User: The target is the polymerase beta nucleotidyltransferase domain-containing protein from Lachnospiraceae.

Target sequence: MTSLCRKIISEGNKLSRGKNYKMGIVGSIVKGECSYSSDIDIVVDFRNISLEEMLNIEEFFSGKFNRKVDIVNLPLLEEEDEELDNMLIRDGIGANEYSIYKSIKKEVVWFGEKP

Starting minibinder: MDRKLLIELYDRIQAIIDAGEEDAFEQILELVEEKLKELSPEVAEELRERAEEVVAEYGGDPAMHFYAMRAIQRAVKELAR

The two are predicted to dock like this:
Amino acid sequence: MTSLCRKIISEGNKLSRGKNYKMGIVGSIVKGECSYSSDIDIVVDFRNISLEEMLNIEEFFSGKFNRKVDIVNLPLLEEEDEELDNMLIRDGIGANEYSIYKSIKKEVVWFGEKP
Amino acid sequence: MDRKLLIELYDRIQAIIDAGEEDAFEQILELVEEKLKELSPEVAEELRERAEEVVAEYGGDPAMHFYAMRAIQRAVKELAR
């Protein structure tokens, strides 16, 4: 885990204390596979989060770390993945074990959680 | 101005999805058409193109309508940035 990731987690922990939902980080920054300028990928576990709230979160991180920030609504992505898997199973292909949702769920580092 | 309109559109799409009615996708497409008239020409054209792509790929299969609605919603979020 890089020093940048630790700083992002520290700021995310501060932000998350005011929220009633889980926030986390995923992607190349947490994997140590990217350059200093790599995007910040934030995950939220709040299905009914408004777009304005999501944009506020993105701007919080982009303002502090001066890089592109993406945010993912994990419950909605889960619902999409289930619908797609149902269709793939119906068509005889089988569920996609390597979908974006399943990757994110395995890799997300949640702010404010004690190991 | 476009940002506020796109934020409103995103949240209204979410409400339609959450209501879970059988014609939700049609309601979203009607809502998008309404918003295209209010958006700047450049943003409206991009949103129209993305919505048409989604309809062409997934609109004929009701099993894909949730995925299609989410795809439109993500396009709205991208434009609102």
């Amino acid at each position: 885990m890089t020093s940048l990731c630790r700083k992002i987690i520290s700021e995310g922990n501060k932000l998350s204390r005011g929220k009633n939902y889980k926030m986390g980080i995923v992607g190349s920054i947490v994997k140590g596979e990217c350059s200093y300028s790599s995007d910040i990928d934030i995950v939220v576990d709040f299905r009914n989060i408004s777009l304005e709230e999501m944009l506020n979160i993105e701007e919080f991180f982009s303002g502090k770390f001066n890089r592109k920030v993406d945010i993912v609504n994990l419950p909605l992505l889960e619902e999409e993945d289930e619908e797609l898997d149902n269709m793939l199973i119906r068509d005889g292909i089988g569920a996609n074990e390597y979908s974006i949702y399943k990757s994110i769920k395995k890799e997300v580092v949640w702010f404010g959680e004690k190991p | 101005m476009d940002r506020k309109l796109l934020i409103e559109l995103y949240d209204r799409i979410q409400a339609i999805i959450d209501a879970g009615e059988e014609d939700a996708f049609e309601q979203i497409l009607e809502l998008v058409e309404e918003k295209l008239k209010e958006l700047s020409p450049e943003v409206a054209e991009e949103l129209r193109e993305r919505a048409e792509e989604v309809v062409a790929e997934y609109g004929g299969d009701p099993a894909m309508h949730f995925y299609a609605m989410r795809a439109i919603q993500r396009a709205v979020k991208e434009l609102a940035r």

All structures and binding outcomes here are a model's predictions, not laboratory measurements.

What do the binder mutations K35Y, E52R, R74K and K77A do in the first trial?

Expert: Computed binding stays about level, so the starting design remains the parent sequence. Binder positions 35 and 52 have no lasting contact with the target, and R74K preserves the salt bridge to target E80. K77A still touches target L51 but gives up target M54 and a salt bridge to target E58, while binder R81 loses its bridge to target D70. These losses appear tolerable in this combination.

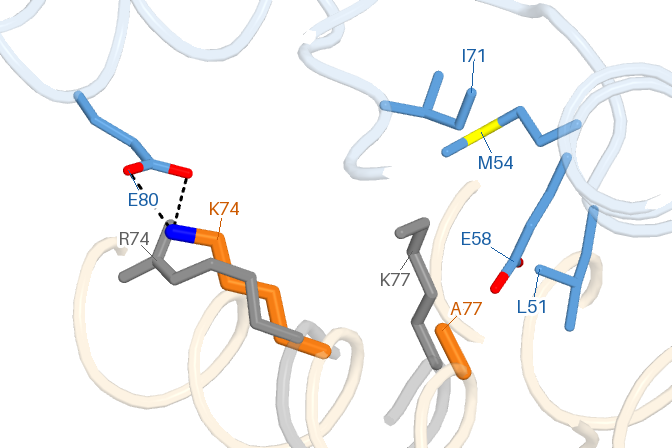
K77A and R74K beside target L51, M54, E58, I71 and E80, with old side chains gray, new ones orange and target residues blue. Dashes in these pictures mark polar contacts in a single prediction; the description keeps to bonds found in a majority of the models.

User: What about K77F alone?

Expert: It makes little predicted difference and is not kept. The ring lies against target L51 and M54, as the lysine does, but cannot form the salt bridge to target E58. Elsewhere, binder F66 reaches target L76, and binder F66 and Y67 gain backbone hydrogen bonds with target E83. The gains and the loss may cancel out.

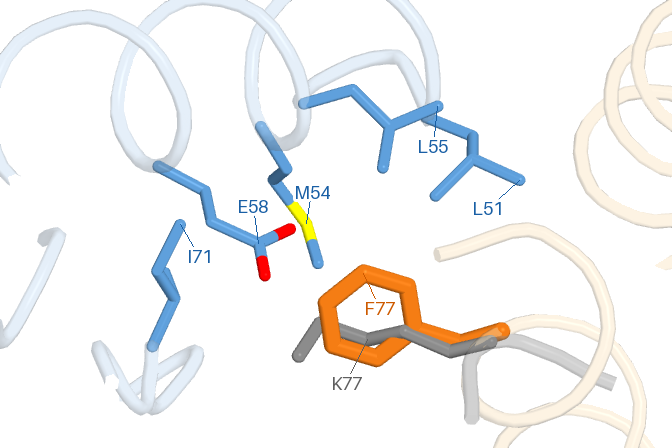
K77F with target L51, M54, L55, E58 and I71.

User: And R74E with K77S?

Expert: Computed binding goes down, and the parent sequence stands. R74E removes the salt bridge to target E80. K77S retains only target L51, and binder R81 loses target D70. Similar losses around position 77 are tolerated in the first trial, so the likelier cause is the charge reversal at 74, near an acidic part of the target.

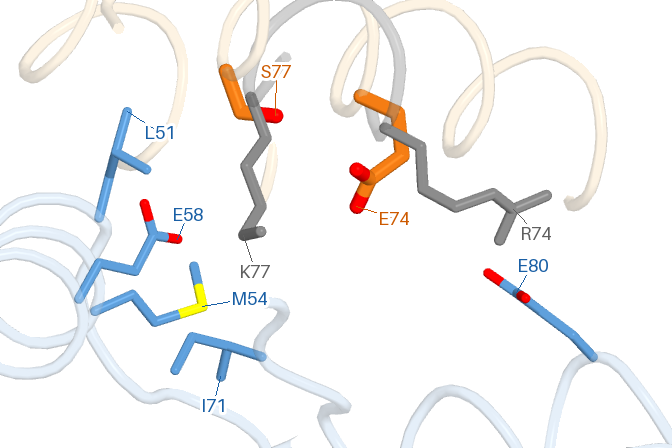
K77S and R74E near target L51, M54, E58, I71 and E80.

User: How do D61G and A80L fare?

Expert: They are predicted to impair binding severely and are dropped. D61G removes a glancing loop contact with target M87. A80L, in binder helix 4, turns light contact with target L51 and L55 into firmer contact with L51, but binder D11 loses its hydrogen bond to that residue's backbone. Leucine may crowd the site, though this trial cannot separate the two mutations.

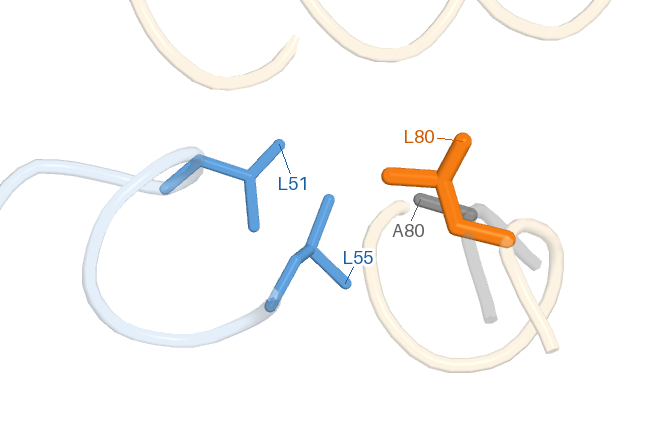
A80L next to target L51 and L55.

User: What happens with Y67F?

Expert: Computed binding goes up, and this variant becomes the parent sequence. In helix 4, the tyrosine only grazes target E80, whereas phenylalanine settles against target E80, E83, L84 and M87. Removing the hydroxyl probably lets the ring fit better against the leucine, the methionine and the carbon stems of the glutamates. The gain comes even though binder K77 loses contact with target M54.

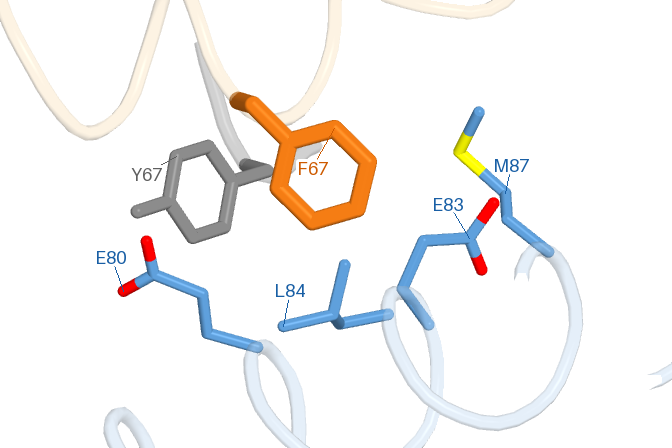
Y67F among target E80, E83, L84 and M87.

User: What do R74M and A80L do from there?

Expert: The design is far less likely to bind, by the model, so neither is retained. Uncharged methionine at 74 loses the salt bridge to target E80. Leucine at 80 again presses on target L51, while binder I7 loses target E52 and binder K77 loses a hydrogen bond to the backbone of target I71. Both lost charge and crowding could contribute.

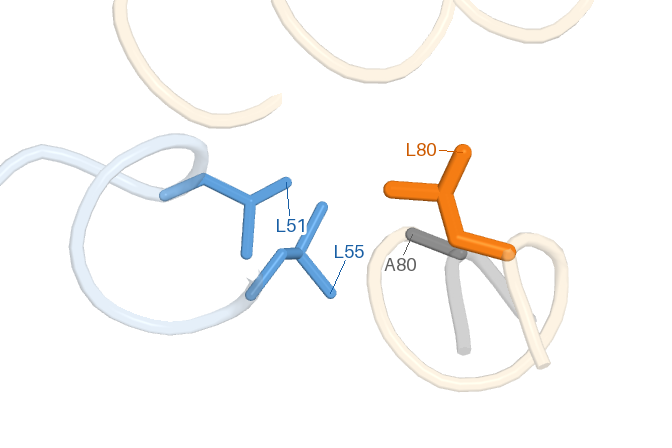
A80L alongside target L51 and L55.

User: How about L39A and R70K?

Expert: The pair is predicted to improve binding, and both enter the parent sequence. Binder loop position 39 makes no stable target contact either way. In helix 4, lysine at 70 still rests against target E80 but lacks the arginine's salt bridge to it and its contact with target L76. Binder F66 also loses target E79. These contacts do not explain the gain, and neither mutation can take the credit alone.

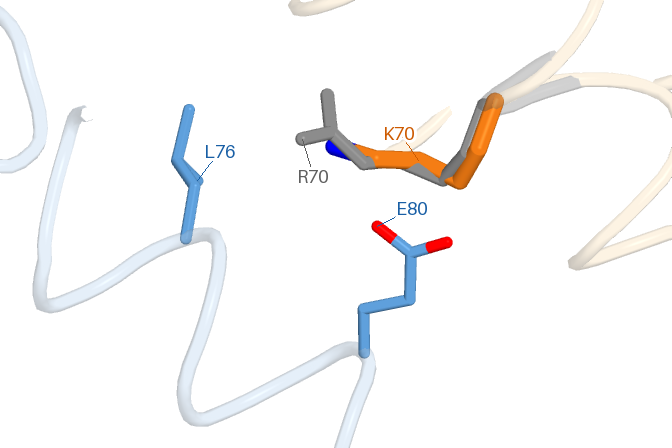
R70K beside target L76 and E80.

User: What comes of K4E, F67Y, M69A and K70R?

Expert: Computed binding falls, and the set is discarded. Binder positions 4 and 69 hold no regular target contact. Arginine at 70 recovers target L76 and the bridge to target E80. Tyrosine at 67 hydrogen bonds to the backbone of target E80 and L84 but loses target M87. Undoing two retained mutations is a plausible cause, and the added polar contacts do not ensure a better prediction.

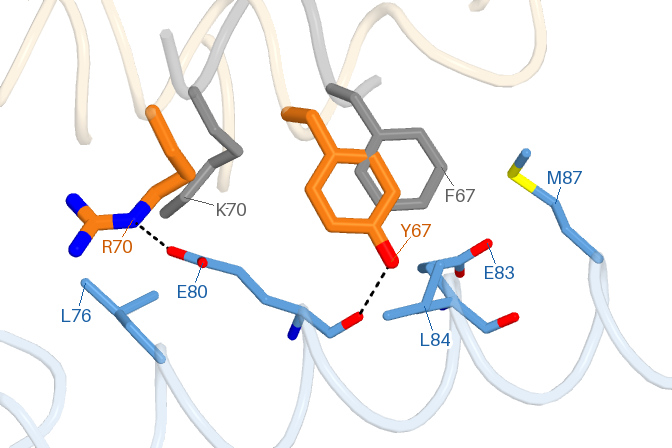
F67Y and K70R with target L76, E80, E83, L84 and M87.

User: And K4Q together with K77F?

Expert: Predicted binding is essentially unchanged, and the parent sequence stays. Glutamine at 4 just brushes target E52. Phenylalanine at 77 keeps target L51 and exchanges the lysine's hydrogen bond to the backbone of target I71 for nonpolar contact with target L55 and I71. Binder R81 adds a hydrogen bond to the backbone of target V69. It looks like an even trade.

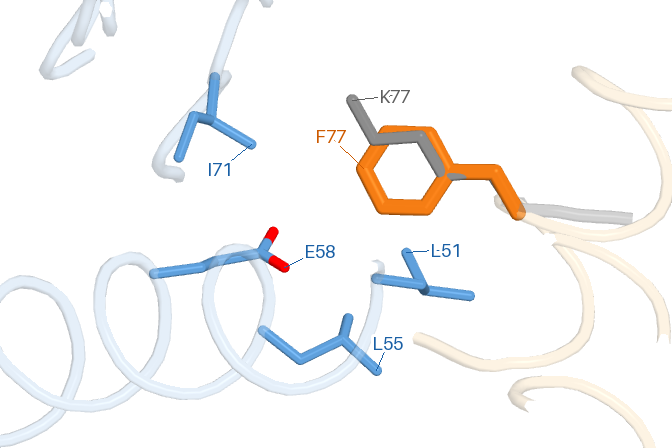
K77F near target L51, L55, E58 and I71.

User: What is the result of R3K, L6F, Q14M and A80L?

Expert: Computed binding drops sharply, and none is kept. The model cannot place this binder reliably, so its new contacts are unknown. In the parent sequence, binder R3 meets target L55 and pairs with target E59, binder Q14 rests on target L76, and binder L6 and A80 lightly touch target L51. Enlarging both of those last side chains may overfill the space around it.

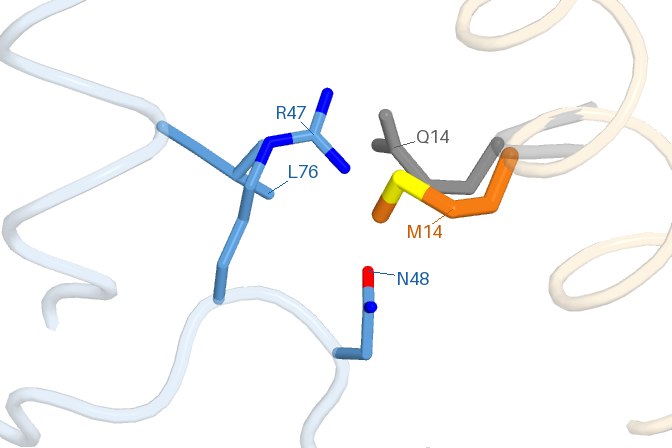
Q14M with target R47, N48 and L76.

User: What about D11M, F67Y, K77R and R81E?

Expert: This variant is much less likely to bind, by the model, and is set aside. Its placement is also uncertain, leaving only the old contacts as a guide. Methionine cannot make binder D11's side-chain hydrogen bond to the backbone of target L51, and R81E puts a negative charge where arginine pairs with target E58 and D70. Either could hurt, as could disturbing binder F67 at target L84 and M87, or binder K77 at target L51 and I71.

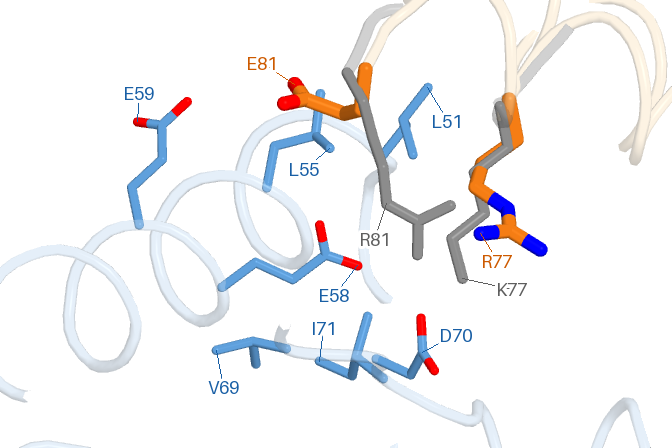
K77R and R81E, overlaid on the parent sequence's pose, near target L51, L55, E58, D70 and I71.

User: How do L6I, D18A, K70H and R74M turn out?

Expert: They are predicted to impair binding greatly, leaving the parent sequence in place. Position 6 skims target L51 as before. D18A removes the salt bridge to target R47, and binder R81 loses its bridge to target D70. K70H and R74M both let go of target E80, with the histidine only grazing target L76. Losing charge pairs across the interface probably explains the decline.

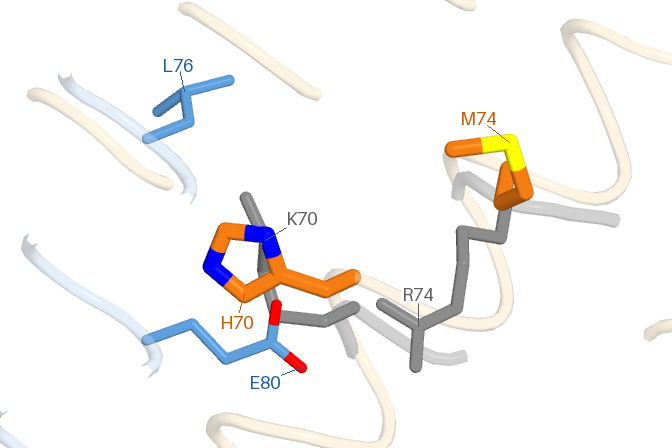
K70H and R74M beside target L76 and E80.

User: What do I28V, V54A, V76I and K77F give?

Expert: Computed binding rises, and all four join the parent sequence. Binder positions 28, 54 and 76, in helices 2, 3 and 4, have no persistent target contact. Phenylalanine at 77 gives up the hydrogen bond to target I71 and spreads across target L51, M54, L55, E58 and I71, a mostly nonpolar patch suited to a ring. Yet K77F is neutral in two earlier trials, so the other mutations may matter, perhaps by adjusting how the helices sit. The gain comes despite binder D18 approaching the like-charged target E79.

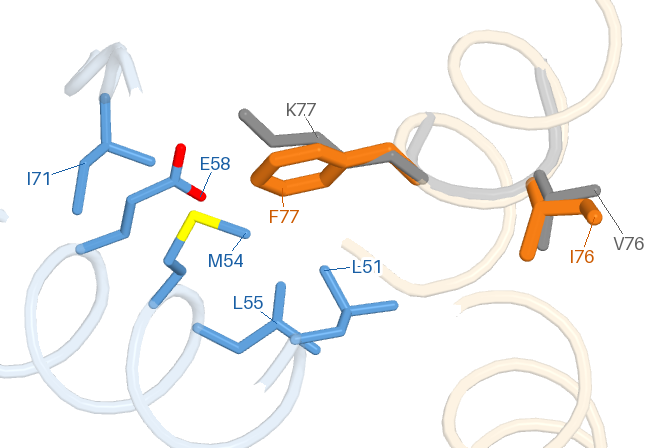
K77F and V76I with target L51, M54, L55, E58 and I71.

User: And A63I with R81V?

Expert: The model makes this design less likely to bind, so neither carries forward. Isoleucine at 63 makes fuller contact with target M87. Valine at the binder's end touches target E58 but cannot replace the arginine's salt bridges to target E58 and D70. The bridge to target E80 also shifts from binder R74 to K70. Losing the arginine at 81 seems the likeliest cost.

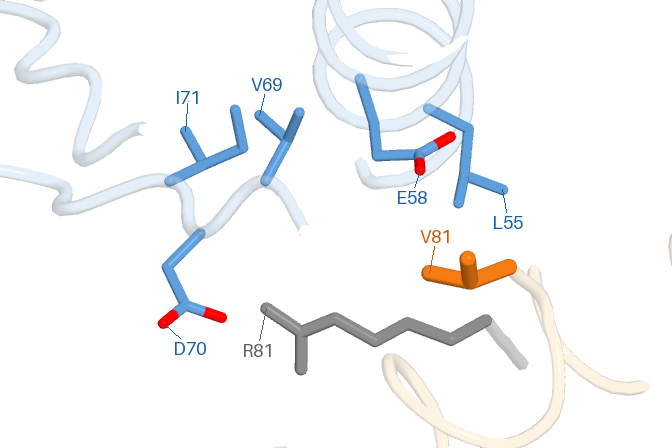
R81V near target L55, E58, V69, D70 and I71.

User: What follows from D11S and A80R?

Expert: Computed binding goes down steeply, and the pair is rejected. D11S loses target S50 and the hydrogen bond to the backbone of target L51. Arginine at 80 lies against target L55 and pairs with target E58, but binder I7, Y10 and Q14 lose target E52, M54 and L76, respectively. This suggests that helix 1 shifts, through the missing hydrogen bond, the added bulk or both.

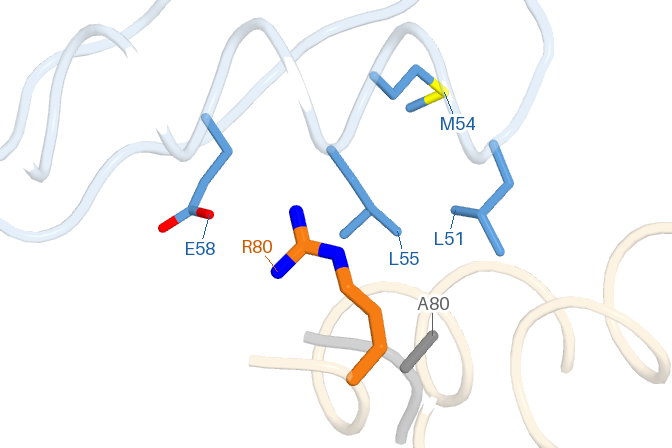
A80R among target L51, M54, L55 and E58.

User: How about Q14M and F66L?

Expert: They are predicted to impair binding heavily and are not adopted. Methionine at 14 keeps target L76 and adds target N48. Leucine at 66 holds only target E79, whereas the ring also covers target E80 and E83. Binder E78 also comes close to target D70, another acid. The reduced coverage and this repulsion may both matter, but neither mutation is tested alone.

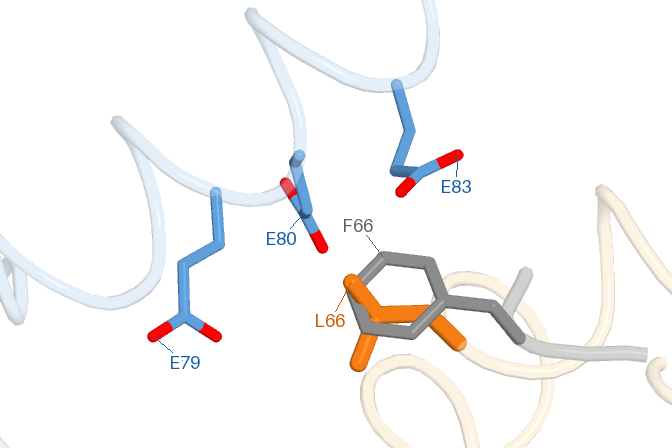
F66L beside target E79, E80 and E83.

User: Which design is best overall, and what does this target want from a binder?

Expert: The best carries I28V, L39A, V54A, Y67F, R70K, V76I and K77F. Its computed binding is far better than the starting design's, and its interface is predicted with confidence.

Final sequence: MDRKLLIELYDRIQAIIDAGEEDAFEQVLELVEEKLKEASPEVAEELRERAEEAVAEYGGDPAMHFFAMKAIQRAIFELAR

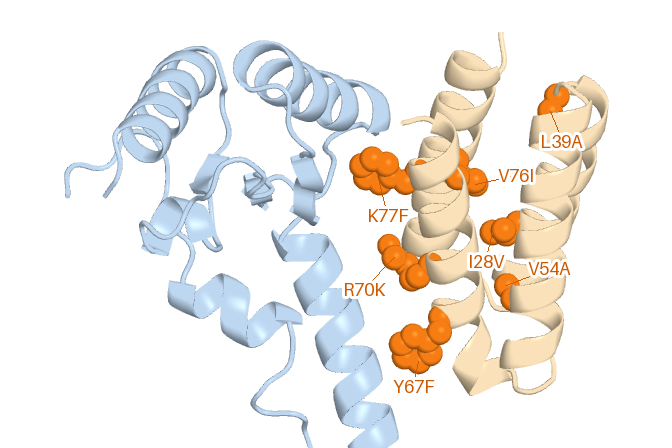
The whole final complex, with the target pale blue, the binder pale orange and side chains that differ from the start as orange spheres.

The predictions favor nonpolar coverage of two target patches by binder helices 1 and 4. Binder I7, Y10 and F77 cover the area around target L51, M54 and L55, although position 77 also tolerates lysine or alanine in some backgrounds. Binder M64, F66 and F67 cover the target helix from E79 to M87. Phenylalanine over tyrosine at 67 is the only gain traced to a single mutation.

Around these patches, the predictions favor complementary polar groups: binder R3 with target E59, binder D18 with target R47, a positive residue at binder 74 with target E80, and binder R81 with target E58 and D70. Binder D11 hydrogen bonds to the backbone of target L51, binder Q14 meets target L76, and lysine serves at 70 without a salt bridge.

They favor keeping alanine at binder 80, since every variant with leucine or arginine there fares far worse. They also argue against removing the positive charge at 74 or 81, replacing aspartate at 11 or 18, or giving up the ring at 66, though each of these cautions rests on mutations made in combination.